Side-chain swaps in a nanobody against a STAS-like domain-containing protein

Target, a STAS-like domain-containing protein from Alteromonadales: MSEGIMEYKINLAKDFSEFPFGRYKDTDGEFTGEAFREDHLRPILIKIKSEDTLLIDLADVAIGIGSSFLNESFAGAVKKGYIDKESFLKILKIKCDDDLYEKEIKEYIIDATMNKNARS

Starting nanobody, numbered sequentially along its chain: QVQLVESGGALVQPGGSLRLSCAASGFTVRDGVLRWYRQAPGKEREWVAGMIGSEGSTSYEDSVKGRFTISRDDARNTVYLQMNSLKPEDTAVYYCNVPGGGDYWGQGTQVTVSS

A model of the two together, with the target as the first chain:
Amino acid sequence: MSEGIMEYKINLAKDFSEFPFGRYKDTDGEFTGEAFREDHLRPILIKIKSEDTLLIDLADVAIGIGSSFLNESFAGAVKKGYIDKESFLKILKIKCDDDLYEKEIKEYIIDATMNKNARS
Amino acid sequence: QVQLVESGGALVQPGGSLRLSCAASGFTVRDGVLRWYRQAPGKEREWVAGMIGSEGSTSYEDSVKGRFTISRDDARNTVYLQMNSLKPEDTAVYYCNVPGGGDYWGQGTQVTVSS
């Protein structure tokens, strides 16, 4: 089905923070990977279709983006079960001046394993 | 092979209630994401609700919040959409959906809300 193809966009600096940092809300401040995942990624990922796209624009972030932030936000989405890694890699586009962040993000997604409930 | 079978669609009067079922095979509803979409005549398919199986958490499109409830039965591997306070604008074919590759869709079940 190709009806209603959506092109979702998030500008990390403008929509979240010019200074994203750290992993967890309760230890690392306000603009963490957990916060970005829960407040910005999750609402899109739970409804995104395979023919849709999600563009994450990183170009305006004022400082370098740490590996803990990228891992907790993007691989964390797979670990939490919001999206499977194959679907995520298919729909995700990263906009940045070079491809280093894109490669890093995709490696974290590929390496992620979904956490399953213990009460199966 | 993932297969999804919707059932429970019917003709109901405005204000009525209806429960849709999505029986899944080849996919464990507890382990993944299952969503409901709907498509009214002449309109694009739209997202209605979703459940993240690992958390048991649910999300709803604004126009159905408070009226629709998604739930599941892990033993039957089935997800439900309880629809209350139905309105004529809820008339649509309802589809369940599981993401993956090119997504998996059921064949749909018709809900008609008419006086």

All structures were modelled, and every effect on binding was predicted by evaluating those models rather than measured.

1. E55D+D103N ranked far worse than the starting design, and could not be placed reliably on the target. In CDR2, E55 had formed a salt bridge with target R42 and hydrogen-bonded to target Y82; aspartate kept the charge but shortened its reach. The CDR3 swap removed a charge near target E51, but any relief of repulsion went unseen.

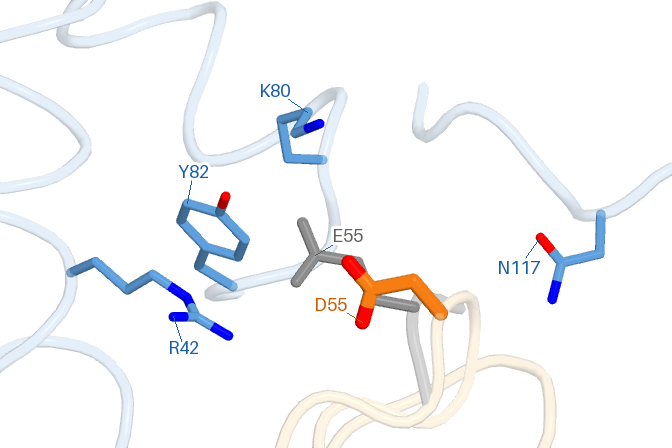
E55D laid onto the earlier pose near target R42 and Y82, with the old side chain gray, the new one orange and target residues blue. Throughout, dashed lines are the polar contacts of just the one model drawn; the discussion ignores those that don't recur across predictions.

2. With I52Y+S54Q+E55Y+D103Y, the modelled interaction became much weaker and the pose uncertain. I52 had rested against target I46 and Y82, while S54 had hydrogen-bonded to the backbone of target K80. Enlarging these neighbors together with E55 may have crowded CDR2, although the tyrosine in CDR3 could also have contributed.

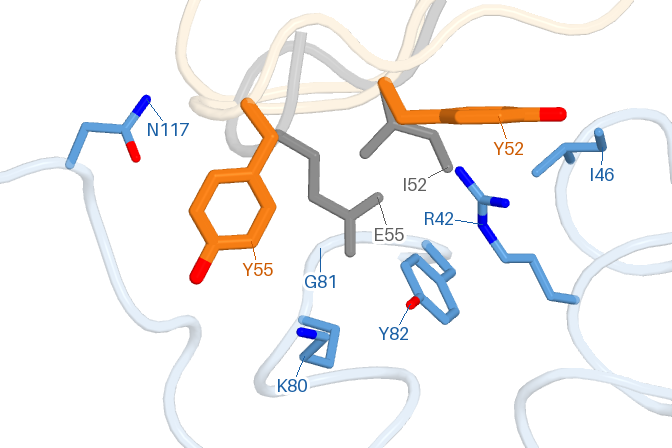
I52Y and E55Y laid onto the earlier pose beside target R42, I46 and Y82.

3. S57A+G100L was computed to be strongly unfavorable, with no dependable binding geometry. Alanine lacked the hydroxyl that had let S57 hydrogen-bond to target R42. Leucine added bulk where the CDR3 backbone had bonded to target S87. The two effects could not be separated.

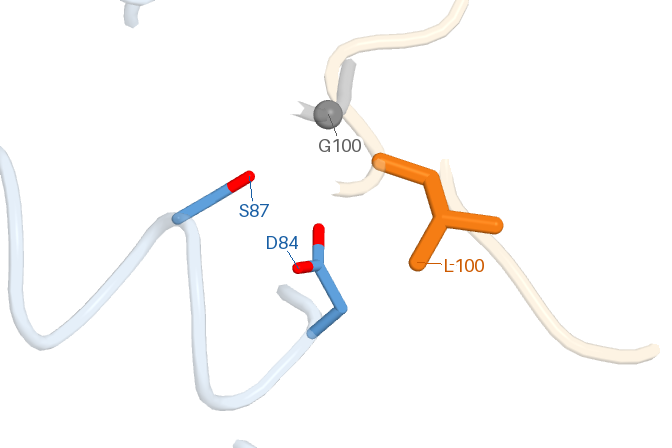
G100L with target D84 and S87.

4. D31E+V33A, both in CDR1, ranked far lower and left the docking in doubt. D31 had paired with target K116 and lain against target M114, and V33 had touched target Y82. Lengthening the acid may have misaligned the salt bridge, while alanine offered less nonpolar surface.

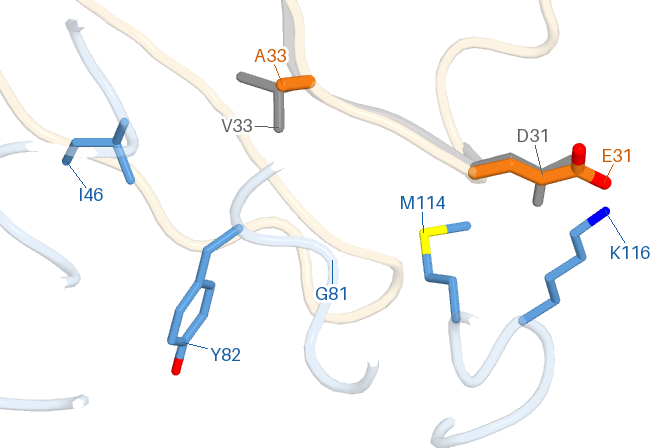
D31E and V33A near target Y82, M114 and K116.

5. R30P+S57N+G100V+G101F was predicted to weaken binding greatly, and no trustworthy complex emerged. The binder's G100 and G101 had made backbone hydrogen bonds to target S87 and K90. Bulky replacements, together with a proline in CDR1, may have denied the loops the shapes they needed.

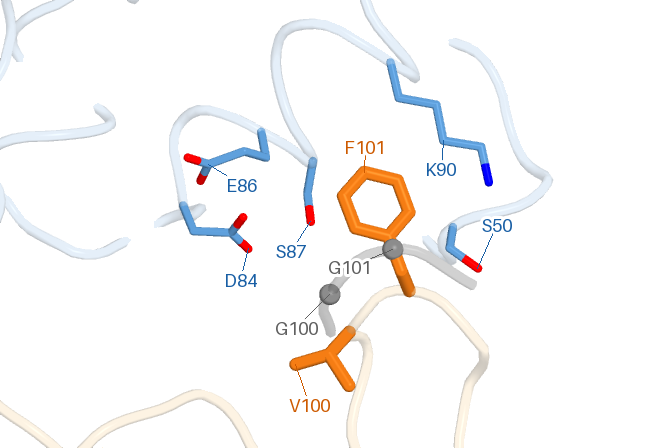
G100V and G101F near target D84, S87 and K90.

6. E55I+S57N ranked better and became the current lead. Isoleucine gave up the salt bridge to target R42 and the hydrogen bond to target Y82, but still lay against that aromatic ring. N57 preserved the hydrogen bond to target R42. Binder S59 gained contact with target I46, while framework E44 left target G4. Nonpolar packing plausibly compensated for the lost ion pair, though neither swap was tested alone.

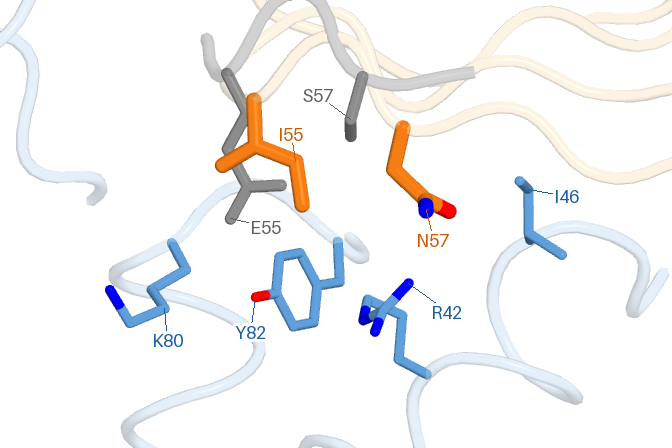
E55I and S57N beside target R42, I46 and Y82.

7. R35L+I52M+N57Q+G102E ranked far below the current lead, without a credible pose. R35 had hydrogen-bonded to the backbone of target L45, I46 and I48. Arginine suits the exposed carbonyls at a helix end, and leucine could donate nothing to them. That loss was a plausible cause, but the other swaps also altered residues touching target R42, Y82 and S50.

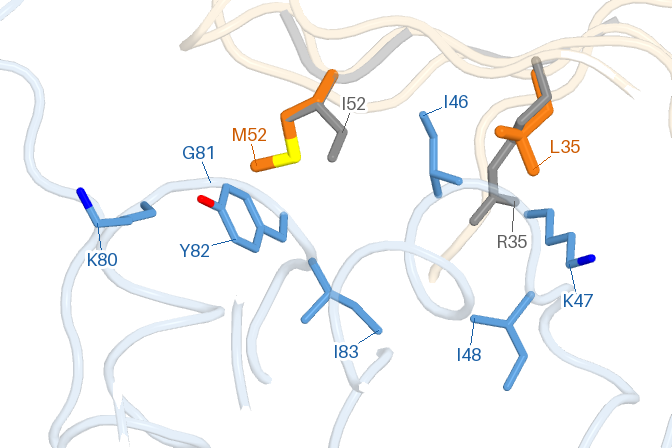
R35L and I52M laid onto the earlier pose near target I46, K47, I48 and Y82.

8. D31R+I55E was computed to be highly unfavorable, and the nanobody's placement was unresolved. Arginine put a positive charge where D31 had paired with target K116, while glutamate replaced the isoleucine resting on target Y82. Charge repulsion may have mattered in this sequence context.

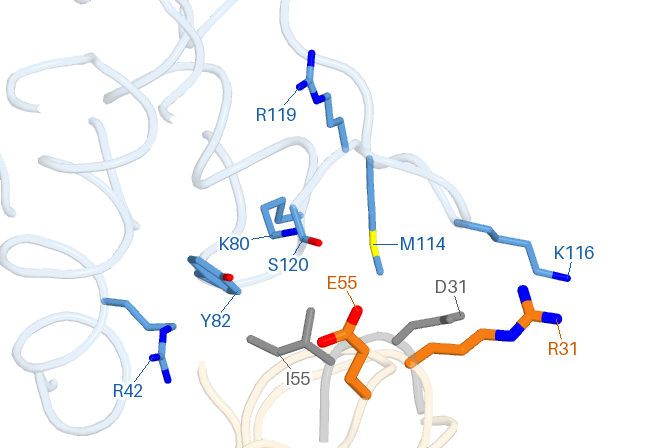
D31R and I55E near target R42, Y82, M114 and K116.

9. S54L+G100K was predicted to strengthen binding and took over as the current lead. Leucine exchanged serine's hydrogen bond for packing against target K80, M114, K116 and A118, a sensible fit because lysine stems are nonpolar. K100 only grazed target D84 and S87, but the backbone of neighboring G101 now bonded to both. Binder D103 also gained a hydrogen bond to target S50, and binder I52 lost contact with target R42. Either swap could have driven the gain.

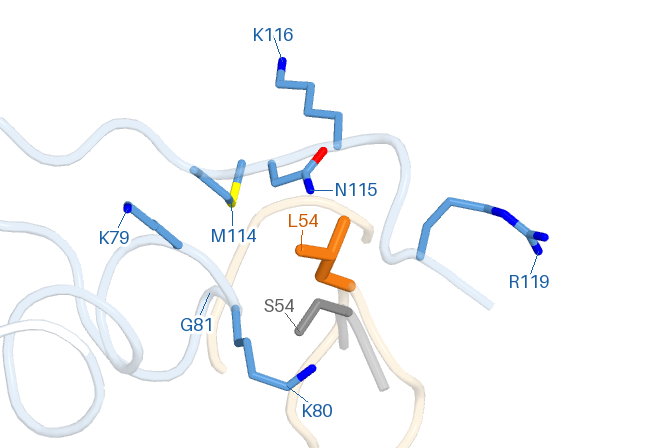
S54L among target K80, M114 and K116.

10. R30K+D103T ranked far worse. K30 made no lasting contact where arginine had leaned on target R119. Threonine kept the hydrogen bonds to target S50 and removed the charge near target E51, but lost the packing on target K49 and S50. Binder G101 also lost its bond to target K90. These modest changes did not clearly explain so large a drop.

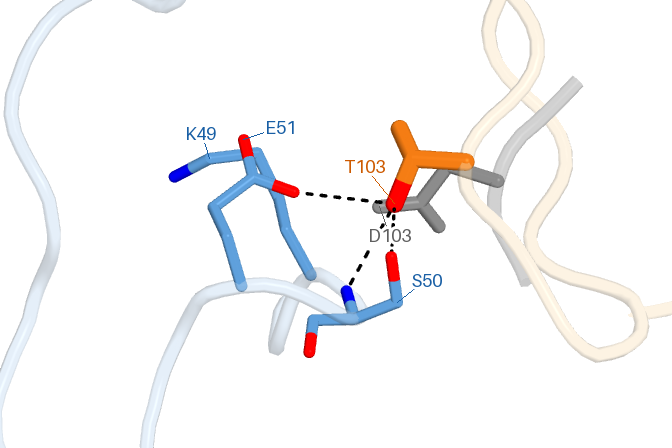
D103T beside target K49, S50 and E51.

11. G50R+K100H made the modelled interaction far weaker, with no settled pose. Binder G50, in CDR2, had only brushed target I46, and there may have been no room for arginine. K100 had made little contact, so the histidine's role was unclear.

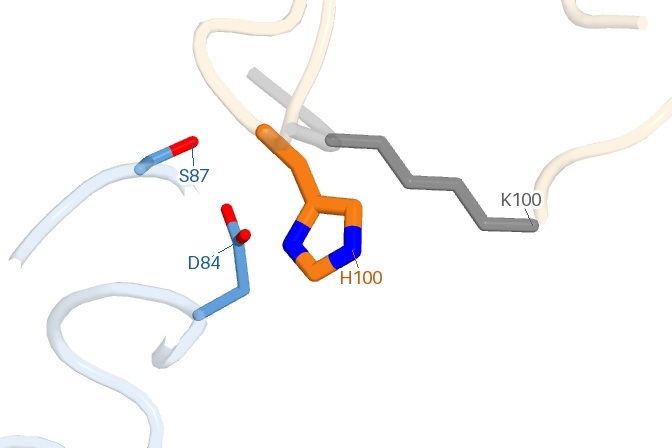
K100H laid onto the earlier pose near target D84 and S87.

12. V33A+R35E+L54P+D103N ranked lower. The nanobody moved to a different site, with E35 bonding to the backbone of target S67 and P54 lying against target F19 and I63. Glutamate could not donate the hydrogen bonds that R35 had made, which may have helped release the original pose.

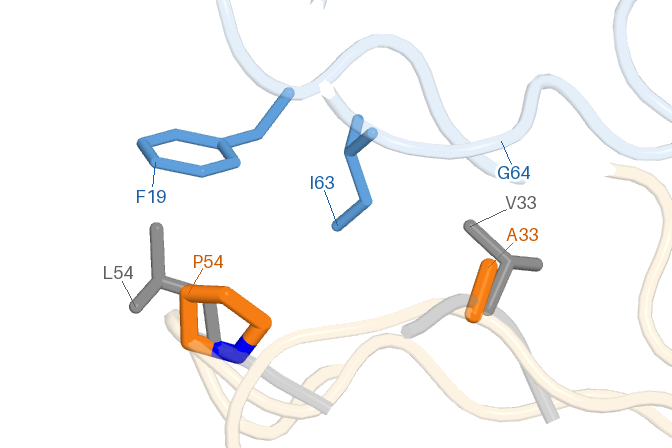
L54P and V33A near target F19, I63 and G64, with the old binder laid onto the variant's pose.

13. L54W+D103S was predicted to weaken binding sharply, and its docking was unreliable. Tryptophan may have been too large for the space leucine occupied between target K80 and M114. Serine, meanwhile, offered less surface than aspartate to target K49 and S50.

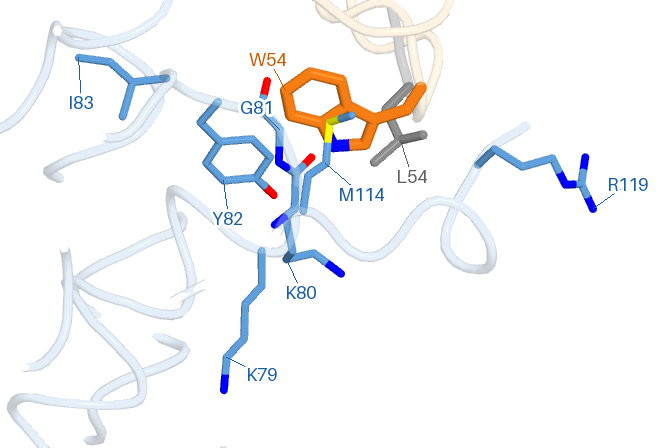
L54W laid onto the earlier pose among target K80, Y82 and M114.

14. V33A+R35E+G50H+G101Y ranked much worse and yielded no convincing complex. It again removed R35's hydrogen-bond donors and trimmed V33, which had touched target I46 and Y82. It also put rings in place of two glycines, including G101, whose backbone had bonded to target D84, S87 and K90.

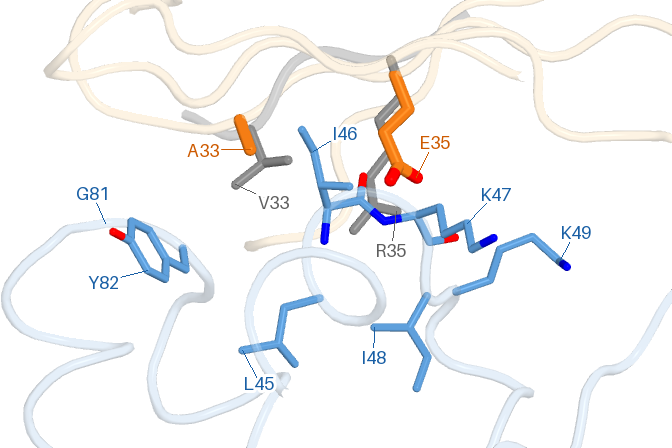
R35E and V33A laid onto the earlier pose near target L45, I46, I48 and Y82.

15. D31R+I55E+P99L+D103T ranked higher and became the current lead. Where proline had scarcely reached the target, L99 packed against target S50, I83 and S87. T103 held target K49 and S50 without a like charge near target E51. R31 traded the salt bridge for a hydrogen bond to the backbone of target N115, and the restored E55 paired with target K80. Some contacts disappeared, including binder V33's with target Y82. Every swap except P99L had appeared in variant 8 or 10, both far worse than their leads. Their effects therefore seemed to depend on context, or to be outweighed by L99's new packing.

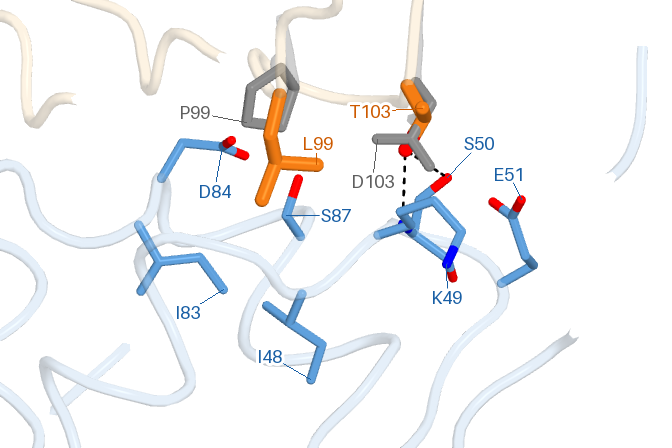
P99L and D103T near target K49, S50, I83 and S87.

16. L54W+E55Q was computed to be very unfavorable, leaving the pose undetermined. L54 had fitted against target K80, N115 and N117, and tryptophan again may have overfilled that space. Neutral glutamine also could not retain E55's salt bridge to target K80.

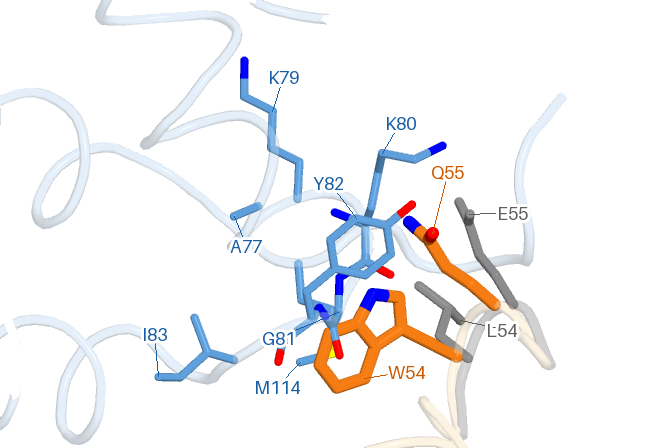
L54W and E55Q laid onto the earlier pose near target K80, Y82 and M114.

17. With L54S+T103S, the modelled interaction weakened greatly. S54 recovered its hydrogen bond to the backbone of target K80 but lost leucine's packing. S103 kept the bonds to target S50 yet no longer rested on target K49. Binder R31, E55 and N57 lost contacts too. The pattern suggested that hydrogen bonds did not make up for lost nonpolar surface.

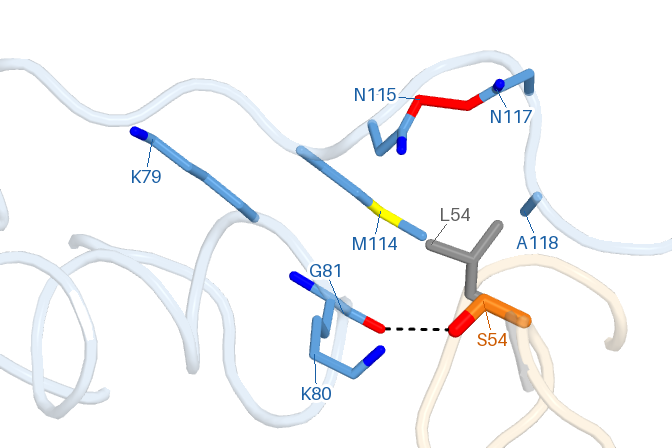
L54S near target K80, N115 and N117.

18. R31I+T58A ranked worse. Isoleucine packed on target M114 and K116 but could not reproduce arginine's hydrogen bond to the backbone of target N115. A58 lost threonine's faint contact with target I46. Binder E55 shifted from target K80 and A118 toward Y82, and binder N57 lost its packing on target R42. The missing bond and this CDR2 rearrangement were both possible causes.

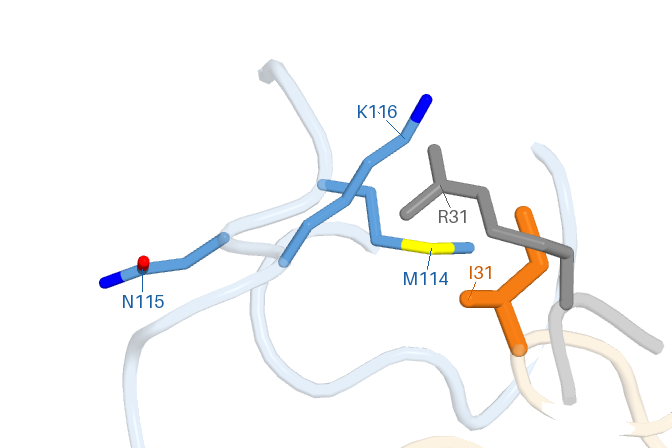
R31I beside target M114, N115 and K116.

The best design was variant 15, which ranked far better than the start and had a confidently modelled interface. It carried D31R+S54L+S57N+P99L+G100K+D103T, with position 55 returned to glutamate.

Final sequence: QVQLVESGGALVQPGGSLRLSCAASGFTVRRGVLRWYRQAPGKEREWVAGMIGLEGNTSYEDSVKGRFTISRDDARNTVYLQMNSLKPEDTAVYYCNVLKGGTYWGQGTQVTVSS

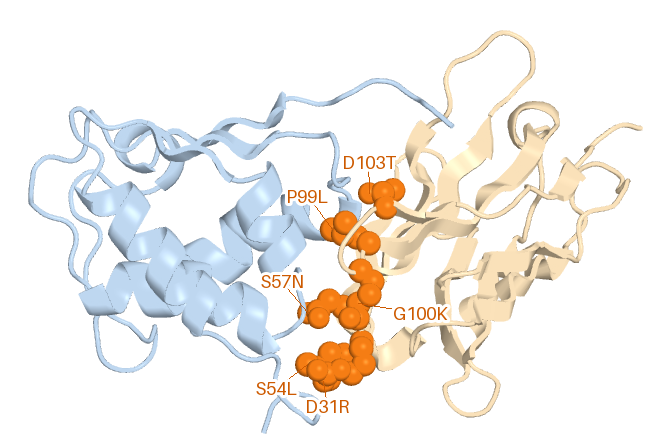
The final complex, with the target pale blue, the binder pale orange and side chains that differ from the start shown as orange spheres.

The predictions favored a binder that combined moderate nonpolar packing with hydrogen bonds to the target's backbone. At the center, they favored arginine at binder position 35 for the backbone of target L45, I46 and I48, flanked by V33 and I52 on target I46. The framework also took part, with Y37 and W47 on target K47 and W105 on target K49.

In CDR2, the favored arrangement had leucine at 54 against target K80, glutamate at 55 to pair with that lysine, and asparagine at 57 beside target R42. Isoleucine had also served at 55 in earlier leads. In CDR3, the predictions favored leucine at 99 against target I83, glycine at 101 near target D84, and threonine at 103 to bond to target S50 while packing on K49. Arginines at binder positions 30 and 31 reached the backbone of target K116 and N115.

The predictions disfavored variants that replaced binder R35, shrank V33, exchanged L54 for tryptophan, proline or serine, or put bulky side chains on G50 or G101. Because every variant combined several swaps, these preferences remained inferences about combinations rather than established effects of single residues.